Editing a nanobody against coenzyme PQQ synthesis protein D

A phenylalanine sat on a helix of the target, one turn from an arginine and near a valine-rich strand. That patch belonged to coenzyme PQQ synthesis protein D from Actinomycetes, and a nanobody aimed at it was put through a series of edits. Nothing was measured at the bench: every structure and outcome here came from computational prediction.

Target sequence: MDPTPVTRTRPSTVEVSVTDRPRPARHVRLDYSRTRQCRILLHPEAVVVLNGTGAAVLELCDGRHTVAEIVSELGTRYRSVPEEEVRRFVGRLVARHWLELTDG

Starting nanobody: EVQLVESGGGLVQPGGSLRLSCAASGFTFSSYAMSWVRQAPGKGLEWVATINQDGSEKYYVDSVKGRFTISRDNAKKSLYLQMNSLRAEDTAVYYCARRDPFFAYVLGPNGYDHRGQGTLVTVSS

The two are predicted to dock like this:
Amino acid sequence: MDPTPVTRTRPSTVEVSVTDRPRPARHVRLDYSRTRQCRILLHPEAVVVLNGTGAAVLELCDGRHTVAEIVSELGTRYRSVPEEEVRRFVGRLVARHWLELTDG
Amino acid sequence: EVQLVESGGGLVQPGGSLRLSCAASGFTFSSYAMSWVRQAPGKGLEWVATINQDGSEKYYVDSVKGRFTISRDNAKKSLYLQMNSLRAEDTAVYYCARRDPFFAYVLGPNGYDHRGQGTLVTVSS
Repeated sequence: MDPTPVTRTRPSTVEVSVTDRPRPARHVRLDYSRTRQCRILLHPEAVVVLNGTGAAVLELCDGRHTVAEIVSELGTRYRSVPEEEVRRFVGRLVARHWLELTDG
Repeated sequence: EVQLVESGGGLVQPGGSLRLSCAASGFTFSSYAMSWVRQAPGKGLEWVATINQDGSEKYYVDSVKGRFTISRDNAKKSLYLQMNSLRAEDTAVYYCARRDPFFAYVLGPNGYDHRGQGTLVTVSS
């Protein structure tokens, strides 16, 4: 069993504007696992089970919602998911090429 | 460059205690949920515990609840695992891992963003 290499040079995050419209990259899919009864993010080399907040954010990352709209929607359902945390989450996934941004 | 360096492992008798440390560098430590994962000989990775960014929420696998305590010190960029009442089945290499705070569980080697080289804990008479 080989360990996974962990040494790479890339940015850990990308700056994201509240007007950006995130969506999954073409090699990444948001799906629902009936076996696990939860939202999952499928990547060719990983499967990620999202927590409730992560699922809610990614369900709104459809290329149509701005980050501002995503934050507003989350604020109606969750106690404390600040705008900065949502922007940083999107930015981390953009940096990894799991999400992409569109301007609109 | 992101680095995670675990320490504090060793040989201990059943019922004993160890405190693991993980020194982080190369990223804004306080912005990430952090986890301990472990790998027993011949086995796959097992998630042990997770702590959110400010330390206000802590989660544990059932087999360690009441015995292990995860903590962090954001000023020192350090993650800790206090392991009490150790059992033979806790024998493993323990890894500090950086995990996105919006992820509950990760399968596959690319699910964790980064993890260290590990520190060996051996619980044996």

Residues are numbered sequentially along each chain, not by an antibody scheme. At the start, the nanobody met the target through its CDR3 loop. Binder F102, A104, Y105 and L107 made backbone hydrogen bonds along target N51, V49 and V47. Binder F102 and F103 leaned on that helical phenylalanine, target F89, while binder D100 formed a salt bridge with target R92. All edits were to the binder, and each candidate was compared with the best design so far, called the reference.

1. L107->Y + N110->S was evaluated for binding, and the prediction was favorable. The tyrosine kept the leucine's contacts with target V47 and also reached target R36, resting against it and forming a hydrogen bond. The serine kept the backbone bond to target R96 and added hydrogen bonds with target E45. Either new polar link may have helped, and both edits entered the reference.

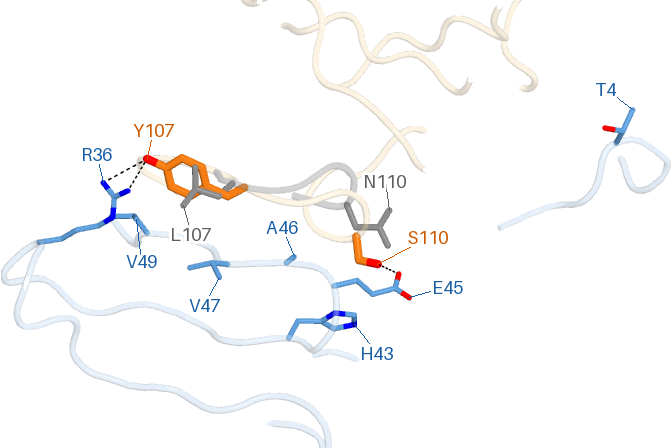
L107->Y + N110->S near target R36, E45 and V47, with old side chains in gray, new ones in orange and target residues in blue. These views use one predicted model apiece and draw its polar contacts as dashes; some don't hold up in repeat predictions, and the text doesn't count them.

2. Here P101->T sharply lowered predicted binding. The proline's backbone had hydrogen-bonded to target N51, whereas the threonine variant could not be placed reliably. Proline restricts backbone rotation, so it may have held this part of the loop in shape. The reference stood.

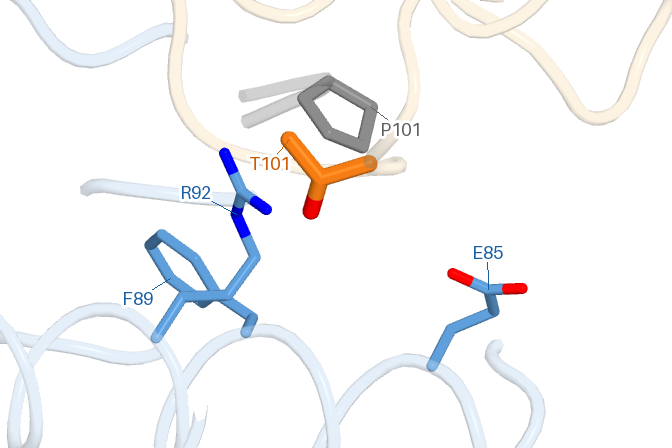
P101->T, with target E85, F89 and R92.

3. For F102->L, the model expected binding to fall. Leucine preserved the backbone bond with target N51 and still touched target T53, G54 and F89, although contacts with target S12 and E45 were lost elsewhere. A flat ring probably covered the surface over that glycine better than a branched side chain did. Phenylalanine stayed.

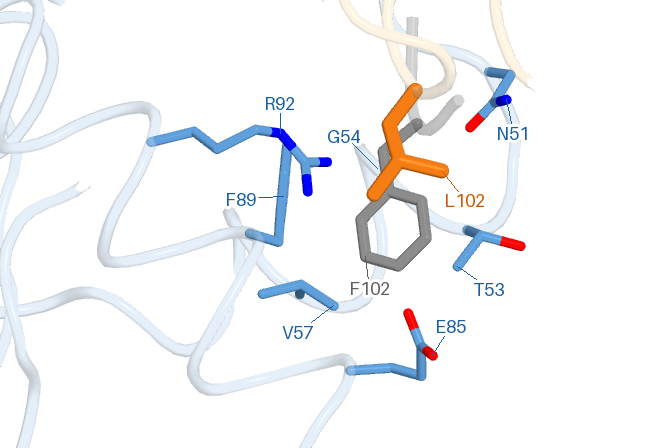
F102->L among target N51, T53, G54 and F89.

4. For F102->V + V106->Y + S110->H + D113->Y, predicted binding was far lower. In the reference, binder F102 lay against target F89, V106 grazed the target strand, S110 bonded to target E45 and D113 leaned on target R96. No dependable complex emerged with all four changed, so the blame could not be divided. None was kept.

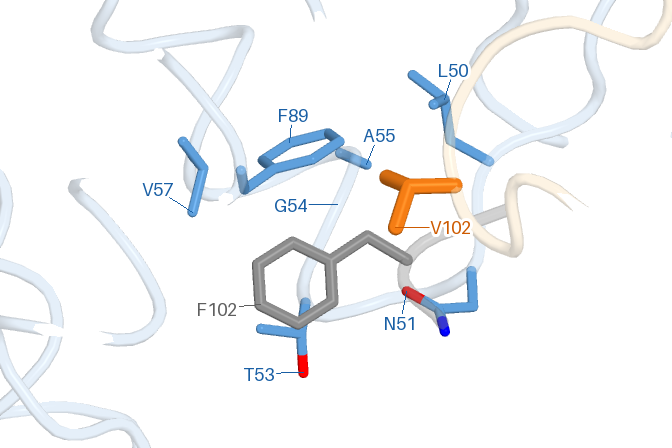
F102->V laid onto the reference pose, with target N51, T53, G54 and F89.

5. Y107->E + G111->Y was assessed, and the computed call was unfavorable. Glutamate traded the tyrosine's packing for a salt bridge with target R36. The new Y111 rested on target R96, where glycine had made a backbone hydrogen bond. The binder shifted, and its S110 lost backbone bonds to target E45 and R96, losses that may have outweighed the new charge pair. The reference was unchanged.

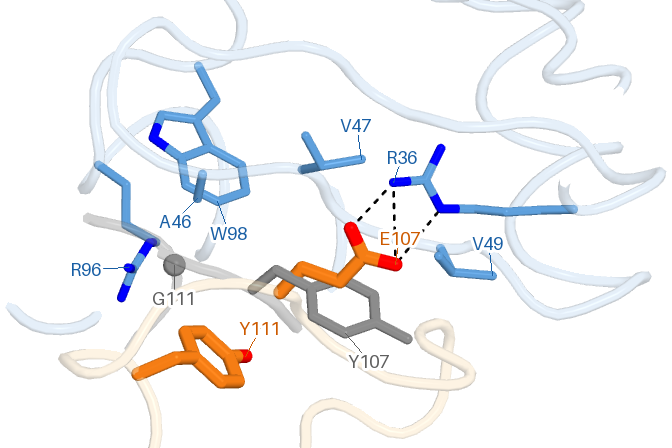
Y107->E + G111->Y, with target R36, V47 and R96.

6. R98->K + P109->M + G111->M + D113->G greatly lowered modelled binding. Binder R98 had sat near the like charge of target R92, while binder P109 touched target E45, and binder G111 and D113 met target R96. The candidate had no trustworthy placement and was dropped. Removing a proline and moving a glycine could have reshaped the loop.

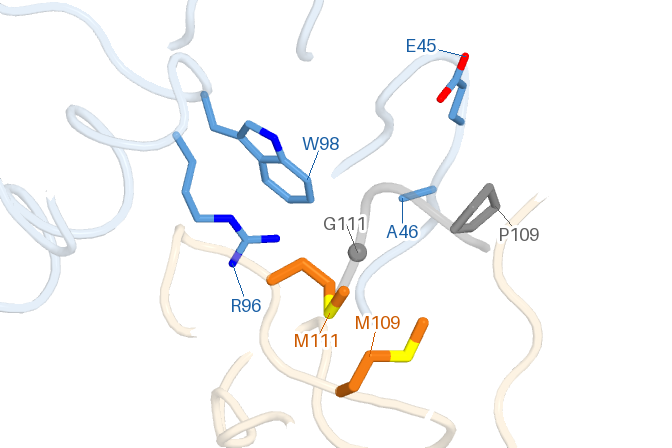
P109->M + G111->M overlaid on the reference pose, beside target E45, A46, R96 and W98.

7. For F102->E + F103->V, the model expected binding to fall steeply. Both rings had touched target F89, and binder F103 also reached target V48, L50 and L93. A charge and a short side chain were probably poor cover for this greasy patch, though the complex was too uncertain to read. Both phenylalanines remained.

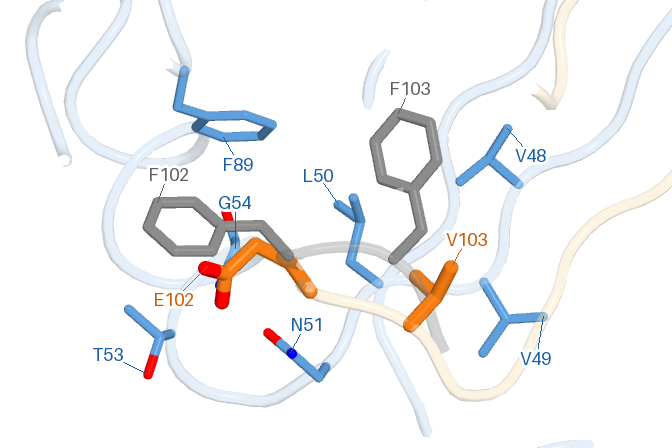
F102->E + F103->V laid onto the reference pose, with target V48, L50, G54 and F89.

8. For Y107->H + Y112->F, predicted binding was higher. Histidine kept the backbone bond with target V47 but gave up the tyrosine's contacts with target R36. Binder position 112 only brushed target R96, before and after. Farther away, binder R115 gained a hydrogen bond to the backbone of target R10. The local contacts did not explain the gain, but both edits were carried forward.

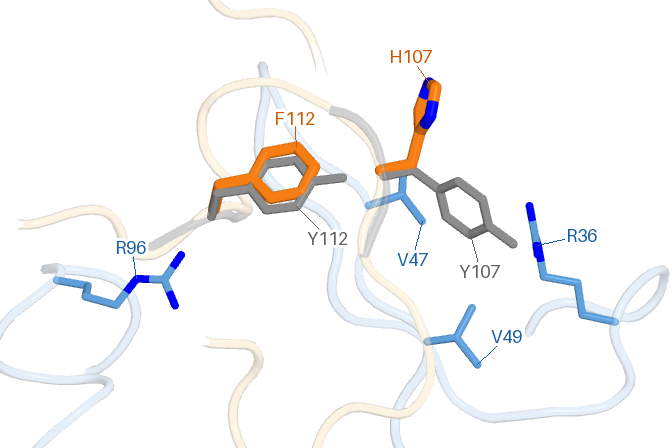
Y107->H + Y112->F, with target R36, V47, V49 and R96.

9. A33->G + R99->A + H107->L + G108->S was evaluated, and the prediction was favorable. Leucine restored packing against target V47, and serine settled on target A46, which glycine had hardly reached. Binder positions 33 and 99 had no lasting target contact in either form. Elsewhere, contacts appeared with target V48, V81 and W98, while some with target S12 and E45 disappeared. A closer fit along the strand may explain the result, though no edit was isolated. All four joined the reference.

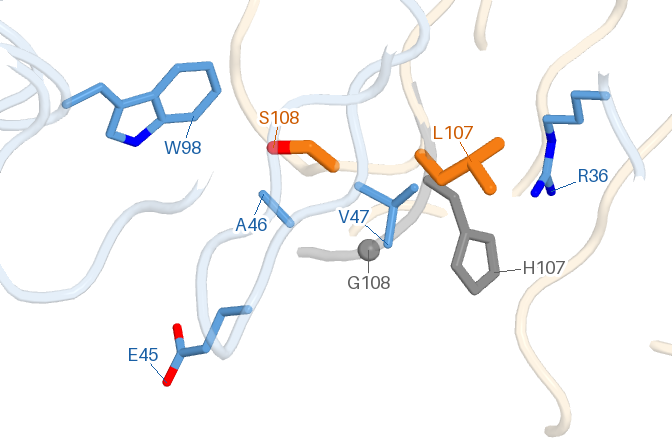
H107->L + G108->S near target E45, A46 and V47.

10. Here D100->E + F103->L cut predicted binding heavily. The aspartate had paired with target R92, and the ring had nestled among target V48, L50, F89 and W98. The edits preserved charge and hydrophobicity, yet the model found no reliable fit, suggesting that length or shape mattered at one or both positions. Neither was kept.

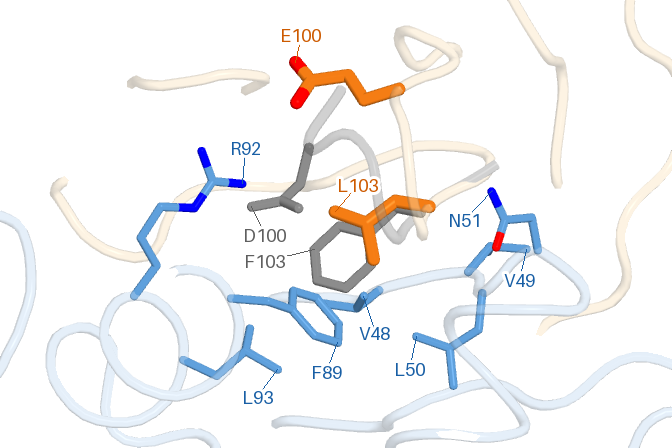
D100->E + F103->L, with target V48, L50, F89 and R92.

11. For F103->N + A104->W, binding was expected to fall a long way. Asparagine put a polar group where the ring had met hydrophobic residues, and tryptophan added bulk where alanine had sat close against target V49 and N51. Either could account for the lack of a convincing complex. The reference held.

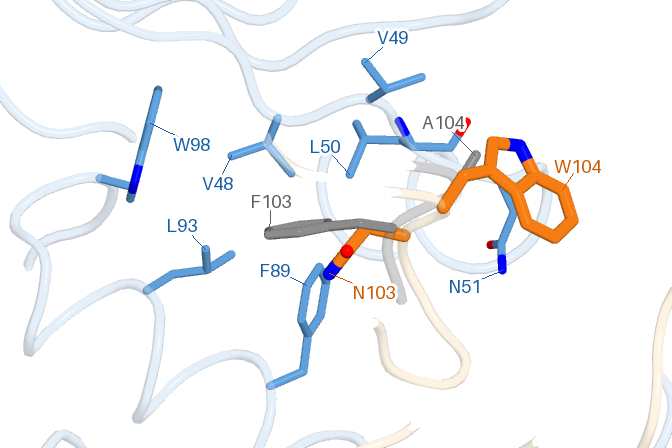
F103->N + A104->W among target V49, N51, F89 and W98.

12. For Y59->W + Y105->S, computed binding was much lower. Serine kept the backbone bond and packing with target V49 but lost the tyrosine's hydrogen bond to target R36. In CDR2, the tryptophan pressed on that arginine, which binder Y59 had only skimmed, and binder E57 gained a salt bridge to it. These additions may not have made up for losing the binder's Y105, or the tryptophan may have carried its own cost. Both edits were discarded.

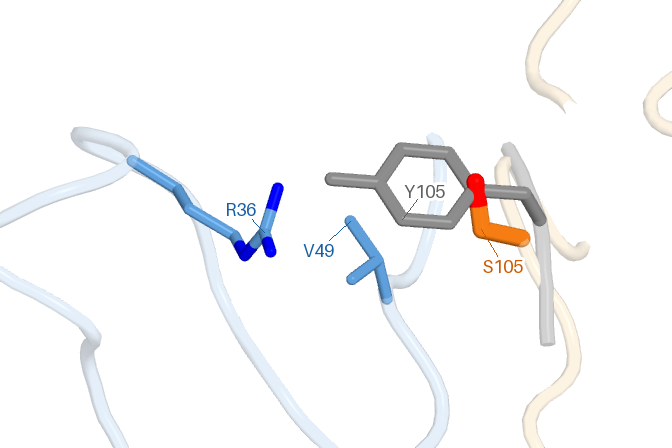
Y105->S beside target R36 and V49.

13. D100->M was assessed alone, and the prediction was strongly unfavorable. Aspartate had touched target F89 while pairing with target R92. Uncharged methionine could not form that salt bridge, a plausible reason why the model could not settle on a placement. Aspartate stayed.

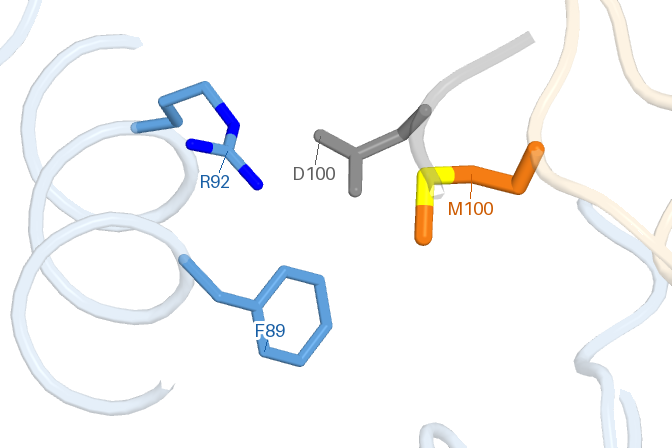
D100->M overlaid on the reference pose, with target F89 and R92.

14. S31->T + V106->I + L107->E + S110->G lowered predicted binding by a wide margin. Binder position 31 still had no steady contact, isoleucine touched target V48 as valine had, and binder position 110 remained at the fringe. Glutamate kept the contacts with target V47 and added a salt bridge to target R36. As in candidate 5, that bridge came with a shifted pose, though other edits were present both times. The contacts left the size of the loss unexplained, and nothing was retained.

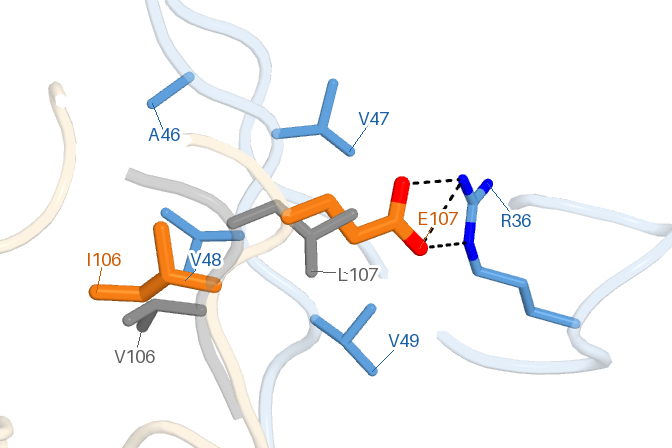
V106->I + L107->E, with target R36, V47 and V48.

15. For Q53->H, the model expected binding to rise. Neither side chain at this CDR2 position made a consistent contact with the target, and elsewhere binder F102 lost its touch on target V81. The contacts offered no explanation, so the effect may have been indirect. This candidate became the reference.

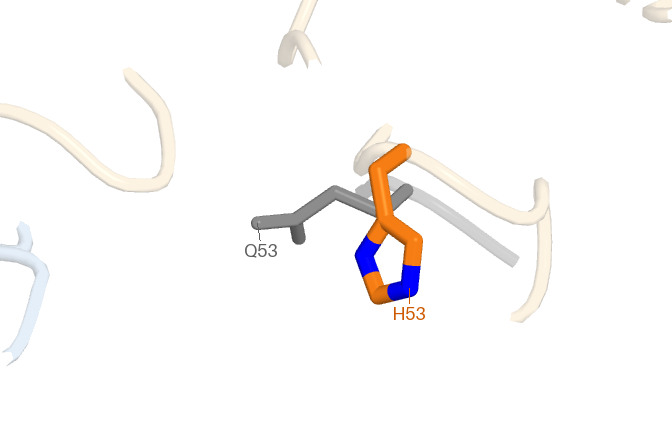
Q53->H, with no target residue close enough to be drawn.

16. For D100->Q, predicted binding was far lower. Glutamine could offer hydrogen bonds but no negative charge for target R92, and no credible complex formed. Together with the methionine and glutamate candidates, this suggested a need for a short acidic side chain, although glutamate was never tried alone. The edit was dropped.

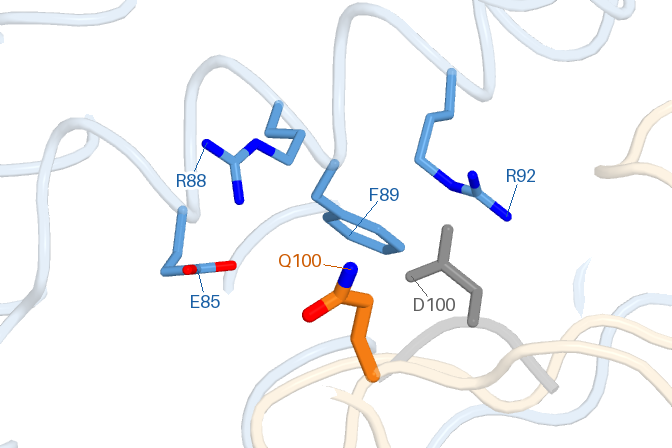
D100->Q near target E85, R88, F89 and R92.

17. F102->G + L107->R was evaluated, and the computed call was strongly unfavorable. Glycine removed a ring that had spanned target T53, G54, V57, E85 and F89. Arginine replaced the leucine on target V47 and may have brought a like charge near target R36. The binder's position was too uncertain to separate these effects, and the reference stood.

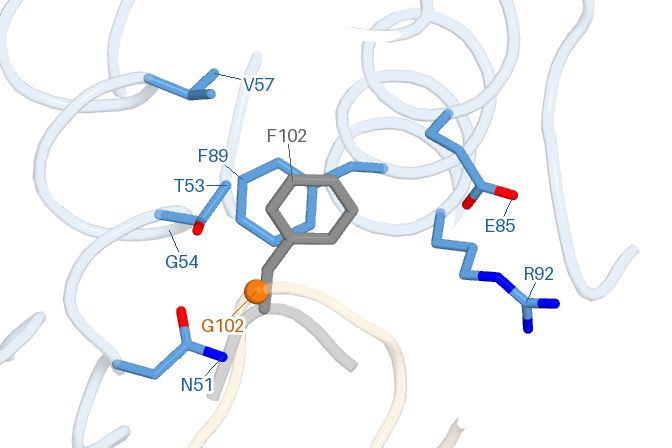
F102->G, with target T53, G54, V57, E85 and F89.

The best design overall was candidate 15, with a confidently modelled interface and predicted binding far better than at the start. It carried A33->G + Q53->H + R99->A + G108->S + N110->S + Y112->F, with position 107 back at leucine.

Final nanobody: EVQLVESGGGLVQPGGSLRLSCAASGFTFSSYGMSWVRQAPGKGLEWVATINHDGSEKYYVDSVKGRFTISRDNAKKSLYLQMNSLRAEDTAVYYCARADPFFAYVLSPSGFDHRGQGTLVTVSS

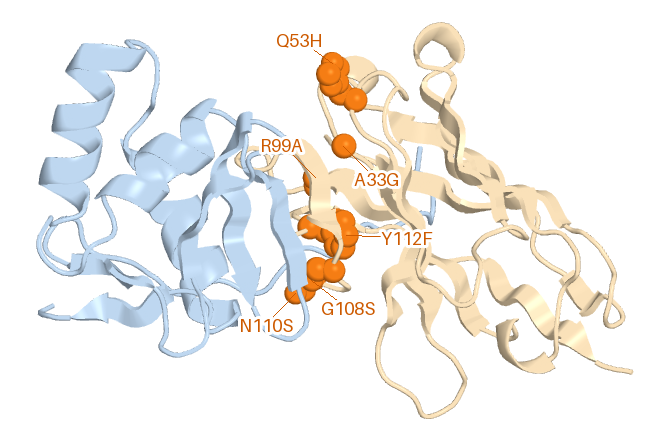
The whole final complex, with the target in pale blue, the binder in pale orange and side chains that differ from the start as orange spheres.

The predictions favored a CDR3 that paired its backbone with target V47, V49 and N51 and set two phenylalanines against target F89. Binder F102 covered the helix surface around target G54, while binder F103 reached target V48, L50, L93 and W98. Around those rings, the preferred binder had a short acid at 100 for target R92 and a proline at 101. On the weaker evidence of combined edits, it also had a small residue at 104 and a tyrosine at 105 reaching target R36.

There was more freedom farther along the loop. Leucine, tyrosine and histidine at binder position 107 each appeared in an improved candidate, and serines at 108 and 110 ended up against target A46 and R96. The final framework also touched the target from V6 to R10, including a salt bridge between binder E1 and target R8, though no edit probed that patch. The predictions argued against shrinking either phenylalanine, neutralizing binder D100 or replacing binder P101, and, less certainly, against putting a charge at 107.